# Reshaping an antibody interface on a cupin protein

The starting design was an antibody Fv that sat with loops from both chains against the strands and loops of its target, a quercetin dioxygenase-like cupin family protein from Kribbella shirazensis.

Target sequence, possibly a single domain: MTDVATRAFGERMDLESALPAVIRALPAASSVVTAHKLKAAGCDVLFVAAAAGTELPRHDHDTQNATVIISGGMVLVTDQGERRYGPGEWYQTRPGEMHALRFDADTVQIELRFVQP

Starting design: VH: QVQLLESGGGLVQPGRSLRLSCAASGFTLSDYDMHWVRQPPGKGLEWVSGSRSDGDFIVYADSVKGRFTISRDSAKNSLHLQMNSLRVEDTALYYCAKNLEETLAYTSPTSAFGIWGQGTMVTVSS VL: AIRMTQSPSSLSASVGDRVTITCRASQSVIDYLNWYQQKPGKAPNLLIYAADDLQSGVPSRFSGSGSGTDFTLTISSLQPEDFATYYCQQYYSSRKTFGGGTKVEIK

Backbone model:
């Protein structure tokens, strides 16, 4: 958290260094963004660093997700419209819900993935 | 001990219907996500439909959506697939598959087909 | 739906060979990727789930690796009972999809 909180917005040299060393030691989880996964009791936790301009196309997932933006920001696109989320804001996506993501800044986020209640 | 047994396959003409059954023994069906997976003769595996353990979340492959209906019968501990408007390309061996672990809210997702039946053959031909 | 592309579609190998099979997803599936083995006339068997977790009872010569879009199944020293067709399958999406399969044959 502290390393992420102190990085300048728009710094783009090395997305891996946006995450603390202990998080970087976790298994890599994506080829599109820098992402590392922790299989915790009760959920999977995904630690993500994405470059400004990164887009994840329209997709769904089998999990309930809850995500918090640590730094930067992104736009969530759903069938209901678009909404931007910035630092300290949470967003959710439900199983089977189609959505896309656009990162308008270098972004660090933490994503919880679990079986829907 | 844990077994899945499919039945209800057969030879039918295009446009007709069949209802497949999958009898579960050795476990309570309602505790697990359940799936139908098919394999056309000489070809690979194709997922058809899935039902979450409580029956509240049901998903179909695009190729069968609107024609096939997955359902559960808790009294008989069985899974079913109603197949309407059958096409020649629906010809396949149909497997019933059980998720590896019991599905519990607020747990890490794991969805892997740990137990399979032997399959029931559906042939759609004039 | 997420397309899963397996390579090669078939291969020939000798007992004792190291065999690798790849699976590429059309979008990231994180590590939500399973591997199955299927012998002729039999139902598939789960080998690996979550990309690299070995299912109980599966020999340690089987291993999985990868995340995101690119995944590999490795058999470190091929045995006679390993001649089969292998499938990857993603469970990231609500709609599950399989790869096209890789048939491993005796050379």
């Amino acid at each position: 958290m502290t390393d992420v909180a102190t990085r300048a917005f728009g710094e783009r040299m090395d997305l891996e260094s946006a995450l603390p060393a202990v998080i970087r030691a976790l298994p890599a989880a994506s080829s599109v963004v820098t992402a590392h996964k922790l299989k915790a009791a009760g959920c999977d936790v995904l630690f993500v660093a994405a470059a400004a301009g990164t887009e994840l196309p329209r997709h769904d997932h089998d999990t309930q997700n809850a995500t918090v933006i640590i730094s930067g920001g992104m736009v969530l696109v759903t069938d209901q419209g678009e909404r931007r989320y910035g630092p300290g804001e949470w967003y959710q996506t439900r199983p089977g819900e189609m959505h896309a993501l656009r990162f308008d800044a270098d972004t660090v986020q933490i994503e919880l993935r679990f079986v829907q209640p | 001990q844990v077994q899945l047994l499919e039945s209800g396959g057969g030879l039918v003409q295009p446009g007709r219907s069949l209802r497949l059954s999958c009898a579960a023994s050795g476990f309570t069906l309602s505790d697990y996500d359940m799936h139908w997976v098919r394999q056309p003769p000489g070809k690979g595996l194709e997922w058809v439909s899935g039902s979450r353990s409580d029956g509240d979340f049901i998903v179909y492959a695009d190729s069968v959506k609107g024609r096939f209906t997955i359902s559960r019968d808790s009294a008989k501990n069985s899974l079913h697939l109603q197949m309407n408007s059958l096409r020649v390309e629906d010809t396949a061996l149909y497997y019933c598959a059980k998720n590896l672990e019991e599905t519990l809210a607020y747990t890490s997702p794991t969805s892997a087909f740990g137990i399979w039946g032997q399959g029931t053959m559906v042939t759609v031909s004039s | 739906a997420i397309r899963m592309t397996q390579s090669p579609s078939s291969l020939s190998a000798s007992v004792g060979d190291r065999v690798t099979i790849t699976c590429r997803a059309s979008q990231s599936v994180i590590d939500y990727l399973n591997w199955y083995q299927q012998k002729p006339g039999k139902a598939p068997n789960l080998l690996i789930y979550a990309a690299d977790d070995l299912q109980s009872g599966v020999p340690s010569r089987f291993s999985g690796s990868g995340s995101g879009t690119d995944f590999t199944l490795t058999i470190s020293s091929l045995q006679p009972e390993d001649f089969a067709t292998y499938y990857c399958q993603q469970y990231y999406s609500s709609r599950k999809t399989f790869g096209g399969g890789t048939k491993v044959e005796i050379k």

Every structure and binding change described here was computed, not measured in the lab. Antibody residues carry H: for the heavy chain or L: for the light, target residues have no prefix, and numbering runs sequentially along each chain.

CDR-H3 lay along target residues 39 to 44 and 114 to 117, while CDR-H2 reached Asp62, Pro95 and Gly96. CDR-L1 covered Ala29, Lys37, Leu46 and Arg113, and CDR-L3 met His59, Asp60 and Asp62. Each candidate was built on, and compared with, the best design so far, which we'll call the reference.

## L:Ile30Val

L:Ile30Val was predicted to bind far worse. The isoleucine in CDR-L1 had rested against Ala29, Leu46 and Arg113; with valine, the antibody could not be placed reliably. Valine is just one carbon shorter, so this patch may demand a close fit.

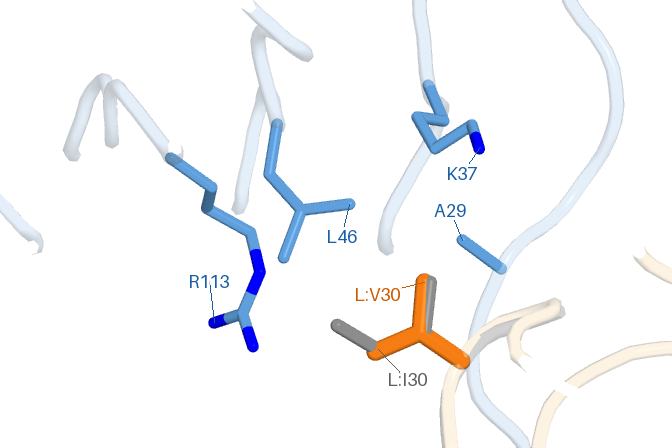
L:Ile30Val is overlaid on the reference pose near Ala29, Leu46 and Arg113, with the old side chain gray, the new one orange and the target blue. Here and below, any dashes link polar atoms that lie close in one sampled model; only those that persist from model to model count as bonds in the text.

## H:Leu104Phe/L:Tyr32Met

With H:Leu104Phe/L:Tyr32Met, predicted affinity fell steeply. H:Leu104 had only grazed Val115, whereas L:Tyr32 had hydrogen-bonded to Asp44 and Arg113. Methionine has no hydroxyl for that job, which made it the likelier culprit, but the paired swaps left no dependable complex to inspect.

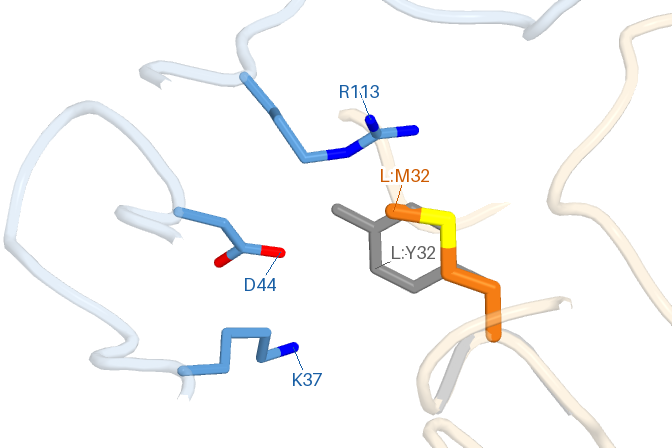
L:Tyr32Met is overlaid on the reference pose beside Lys37, Asp44 and Arg113.

## H:Ser108Ala/L:Tyr92Leu

H:Ser108Ala/L:Tyr92Leu underperformed badly in silico. H:Ser108 had nestled against Lys39 and Cys43, hydrogen-bonding to Asp44 and the backbone of Ala40 and Cys43; alanine made no lasting contact. In CDR-L3, leucine touched Pro57 and His59 but gave up tyrosine's hydrogen bond to His59 and its contact with Arg113. Either lost hydroxyl could have mattered.

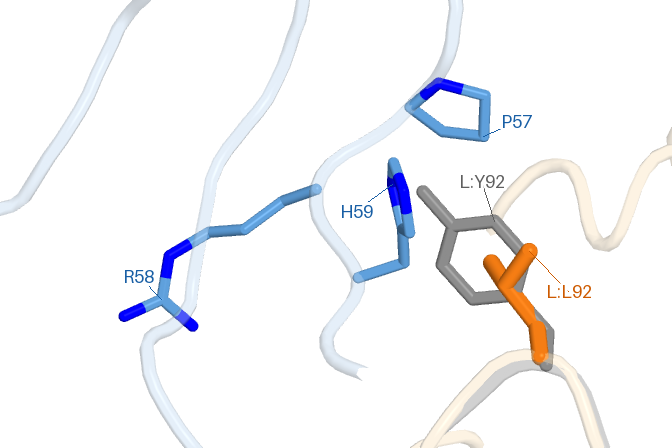
L:Tyr92Leu appears near Pro57, Arg58 and His59, with the old binder overlaid on the new pose.

## H:Ser108Gly/L:Ile30Thr

H:Ser108Gly/L:Ile30Thr was expected to reduce affinity sharply, and no trustworthy binding arrangement emerged. Glycine removed the serine side chain from beside Asp44, and threonine put a shorter, more polar group where isoleucine had met Ala29 and Leu46. Their effects could not be separated.

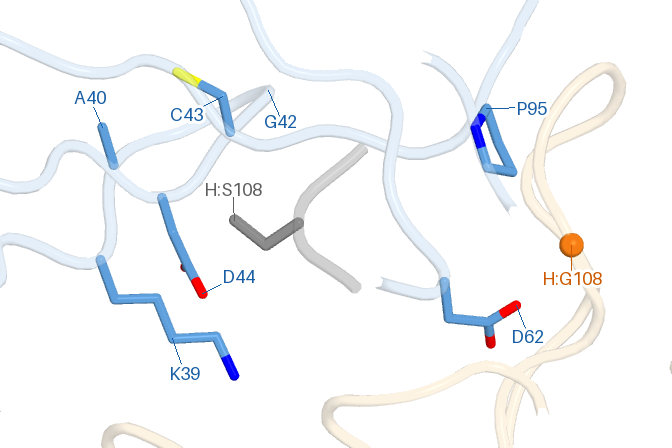
H:Ser108Gly is overlaid on the reference pose near Lys39, Ala40, Cys43 and Asp44.

## H:Thr103Ile/H:Ser108Phe

For H:Thr103Ile/H:Ser108Phe, the prediction was weaker binding. Position 103 skimmed Val115 either way. Phenylalanine lay against Cys43, Asp44 and Thr63 without serine's hydrogen bonds, and neighboring H:Thr107 lost its backbone bond to Gly42. The ring found room, but apparently did not replace the polar contacts.

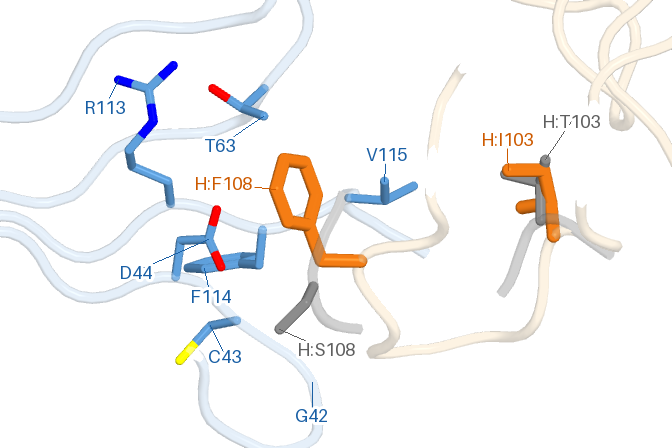
H:Thr103Ile/H:Ser108Phe is shown with Cys43, Asp44, Thr63 and Val115.

## H:Asp56Ser/H:Thr103Ser

H:Asp56Ser/H:Thr103Ser was predicted to bind better and became the reference. Position 56 made no persistent contact before or after, and position 103 still only brushed Val115. Elsewhere, H:Pro109 gained contact with Arg113. The direct contacts did not explain the gain; a subtle settling of the loops was one possibility.

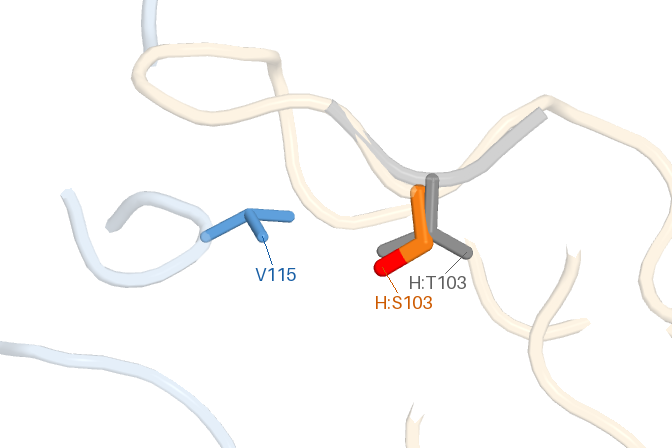
H:Thr103Ser is shown beside Val115.

## H:Phe57Tyr/H:Tyr106Val

Predicted affinity fell with H:Phe57Tyr/H:Tyr106Val. The new tyrosine kept phenylalanine's contacts with Asp62, Pro95 and Gly96 and added a hydrogen bond to the Gly96 backbone. Valine, however, touched Ala41 instead of Phe114 and Pro117, and both it and H:Thr107 lost backbone bonds to Val115. That rearrangement of CDR-H3 plausibly outweighed the added bond.

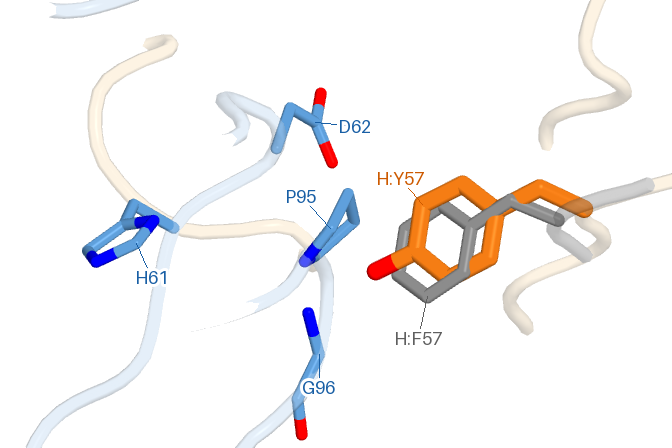
H:Phe57Tyr is shown with Asp62, Pro95 and Gly96.

## L:Tyr92Asp

L:Tyr92Asp outperformed the reference in silico and took its place. Tyrosine had hydrogen-bonded to His59 and leaned on Arg113. Aspartate instead formed a salt bridge with Arg113 and hydrogen-bonded to His61 through both side chain and backbone. Some contacts vanished elsewhere, including the backbone bond from H:Tyr106 to Val115. Pairing a negative charge with the arginine seemed to be worth more.

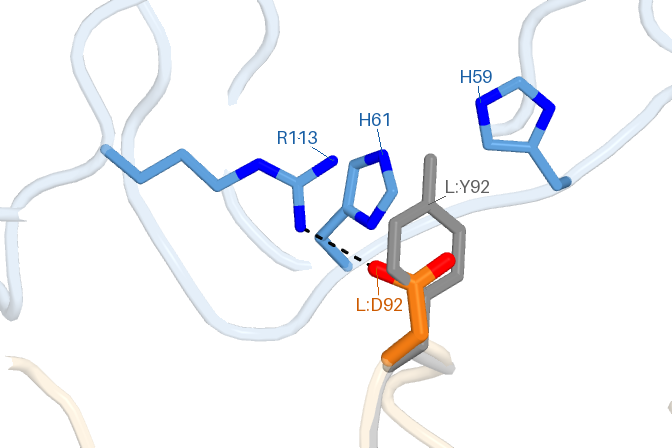
L:Tyr92Asp is shown among His59, His61 and Arg113.

## H:Ser103Tyr/L:Ser94Gly

A large drop in predicted affinity followed H:Ser103Tyr/L:Ser94Gly. Tyrosine pressed against Val115 and hydrogen-bonded to the Gln116 backbone, where serine had hardly reached the target. Glycine kept the backbone bond to Asp60 but lost serine's side-chain bond to it and the contact with Asp62. Loosening that acidic loop may have been costly, although the bulky tyrosine could also have contributed.

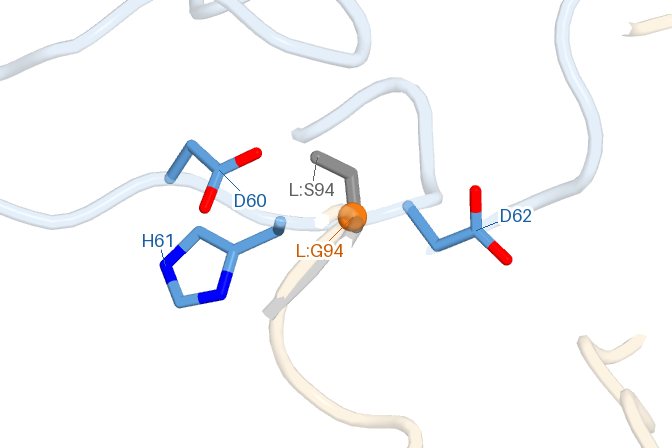
L:Ser94Gly is shown beside Asp60, His61 and Asp62.

## H:Leu104Ser/H:Ser111Asn

H:Leu104Ser/H:Ser111Asn was expected to enhance affinity, and both swaps were carried into the new reference. Position 104 went from no regular contact to a glancing one with Val115. At 111, serine had only approached Asp62, while the longer asparagine hydrogen-bonded to it. That bond was an appealing explanation, though neither swap was tested alone, and H:Thr107 lost its bond to Gly42.

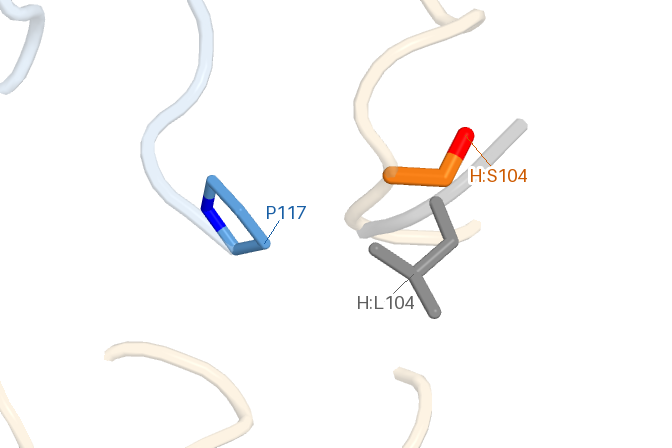
H:Leu104Ser is shown with Pro117.

## L:Asp92Tyr

L:Asp92Tyr, which restored the original residue, was predicted to bind much worse. Tyrosine recovered its old contacts with His59 and Arg113, at the expense of the salt bridge and the bonds to His61. The predicted preference for aspartate had now appeared in both directions, in different backgrounds.

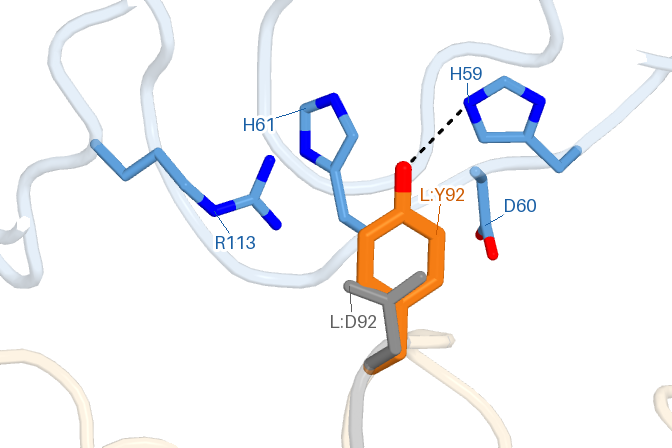
L:Asp92Tyr is shown among His59, Asp60, His61 and Arg113.

## H:Arg52Met/L:Ser94Phe

Predicted binding weakened greatly with H:Arg52Met/L:Ser94Phe. Arginine had held Asp62 through a salt bridge and a bond to its backbone; methionine simply touched Pro95. Phenylalanine stayed against Asp62 and kept the backbone bond to Asp60, but lost serine's side-chain bond. Both swaps replaced polar partners of an acidic loop with hydrophobic groups, probably a poor match.

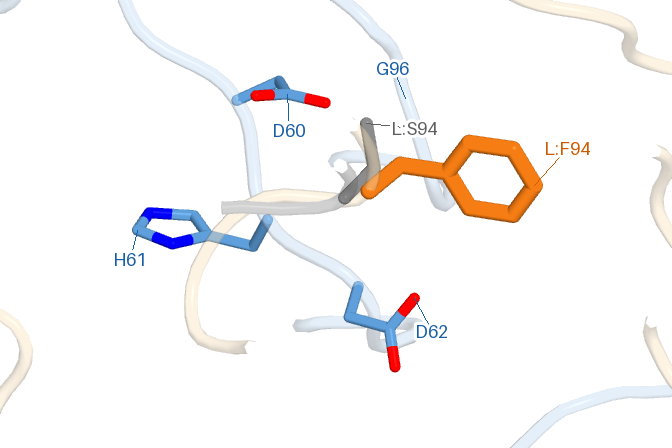
L:Ser94Phe is shown beside Asp60, Asp62 and Gly96.

## H:Phe57Leu/L:Tyr32Leu

In silico, H:Phe57Leu/L:Tyr32Leu underperformed by a wide margin. At H:57, leucine preserved the contacts with Asp62, Pro95 and Gly96. At L:32, it lost tyrosine's hydrogen bond to Asp44 and only grazed Lys37 and Arg113. As with the earlier methionine, suspicion fell on the missing tyrosine, again without a single swap to confirm it.

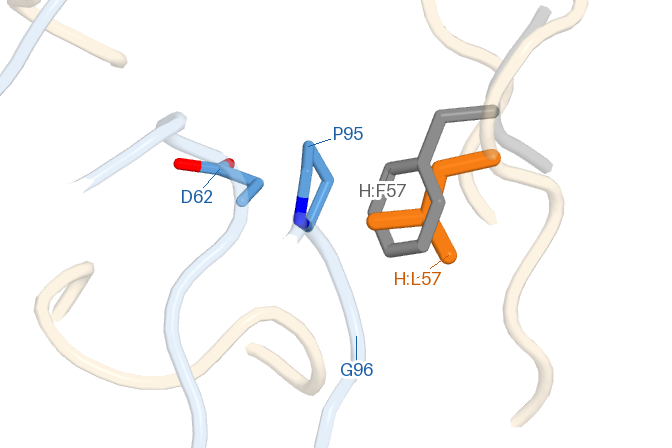
H:Phe57Leu is shown with Asp62, Pro95 and Gly96.

## H:Ser53Val/H:Phe57Met

H:Ser53Val/H:Phe57Met was expected to reduce affinity. Valine came just within reach of Gln116, where serine had made no stable contact. Methionine retained Asp62 and Pro95 but lost Gly96, perhaps because a flexible chain covered this loop less well than a flat ring.

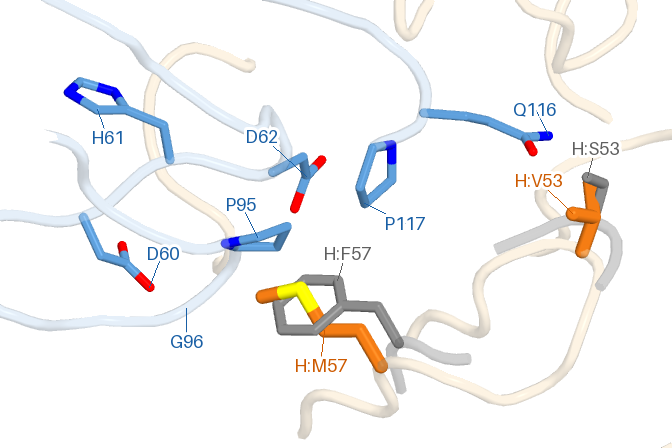
H:Ser53Val/H:Phe57Met is shown with Asp62, Pro95, Gly96 and Gln116.

## L:Ile30Lys

Predicted affinity plunged with L:Ile30Lys, and the complex could no longer be modelled with confidence. Isoleucine had been touching Ala29 and Leu46, a nonpolar patch near Arg113 that would hardly welcome a positive charge. Alongside valine and threonine, this suggested that both shape and hydrophobicity mattered here.

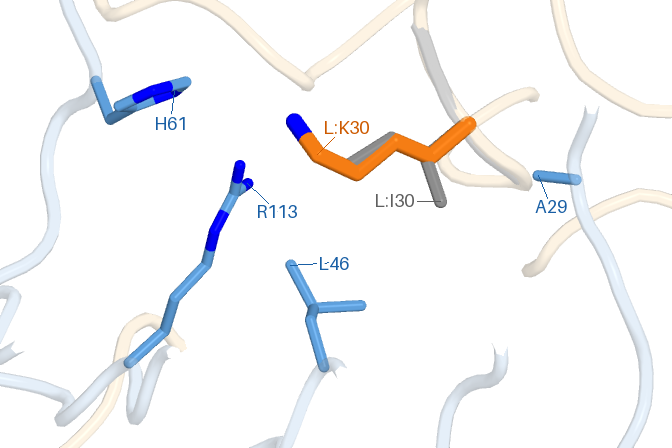
L:Ile30Lys is overlaid on the reference pose near Ala29, Leu46 and Arg113.

## H:Arg52Leu

H:Arg52Leu was predicted to bind worse. Arginine's salt bridge and hydrogen bond to Asp62 disappeared, and leucine found no consistent partner. This single swap supported a role for the arginine itself. The predicted loss was milder than with H:Arg52Met/L:Ser94Phe, hinting that the light-chain swap had added to that earlier drop.

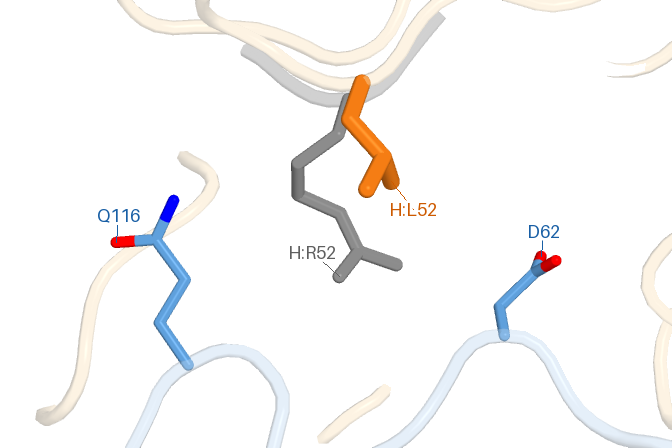
H:Arg52Leu is shown with Asp62 and Gln116.

## H:Asp54Asn/H:Phe57Thr

H:Asp54Asn/H:Phe57Thr underperformed the reference in silico. Asparagine made faint contact with Pro117, where aspartate had made none that lasted. Threonine gave up phenylalanine's hold on Asp62, Pro95 and Gly96, presumably because it was too short to reach.

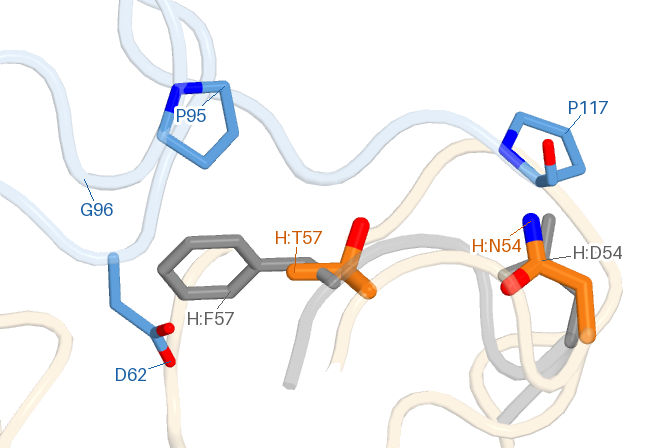
H:Asp54Asn/H:Phe57Thr is shown with Asp62, Pro95, Gly96 and Pro117.

## The resulting design and what the target favored

The best design overall carried H:Asp56Ser/H:Thr103Ser/H:Leu104Ser/H:Ser111Asn/L:Tyr92Asp. It was predicted to bind far better than the starting design, with a confidently modelled interface.

Final design: VH: QVQLLESGGGLVQPGRSLRLSCAASGFTLSDYDMHWVRQPPGKGLEWVSGSRSDGSFIVYADSVKGRFTISRDSAKNSLHLQMNSLRVEDTALYYCAKNLEESSAYTSPTNAFGIWGQGTMVTVSS VL: AIRMTQSPSSLSASVGDRVTITCRASQSVIDYLNWYQQKPGKAPNLLIYAADDLQSGVPSRFSGSGSGTDFTLTISSLQPEDFATYYCQQYDSSRKTFGGGTKVEIK

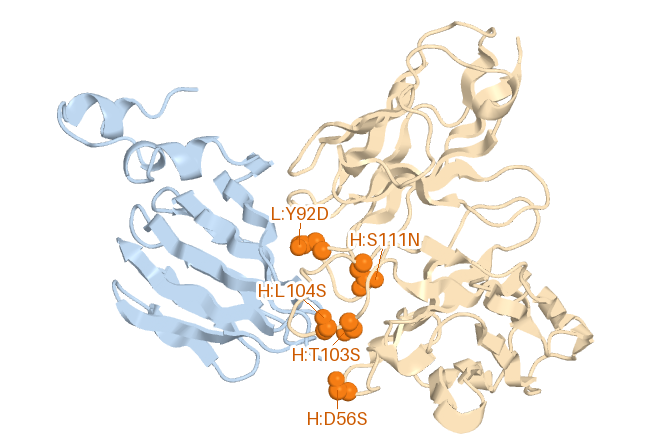
The whole final complex is shown with the target pale blue, the binder pale orange and the side chains that differ from the start as orange spheres.

So what did this target want? The clearest evidence came from single swaps. The predictions favored aspartate at L:92, facing Arg113 and His61; isoleucine at L:30, fitted against Ala29 and Leu46; and arginine at H:52, paired with Asp62.

Paired swaps gave softer guidance. They favored hydrogen-bonding side chains around Asp60 and Asp62, namely L:Ser94 and H:Asn111, along with tyrosine at L:32 beside Asp44 and phenylalanine at H:57 over Pro95 and Gly96. H:Tyr106 and H:Ser108 also seemed worth keeping, although the serine's early hydrogen bonds were absent from the final model. Serines at H:56, H:103 and H:104 accompanied predicted gains for unclear reasons.

Other contacts were never tested by a swap: H:Pro109 lay among Cys43, Asp44, Thr63, Arg113 and Val115, L:Ser93 hydrogen-bonded to Asp60, and L:Asp31 and L:Lys96 formed salt bridges with Lys37 and Asp62, respectively.

The predictions argued against shortening L:Ile30 or making it positive, against thinning the cover over Pro95 and Gly96, and against trading the polar partners of Asp44, Asp60, Asp62 and Arg113 for hydrophobic ones.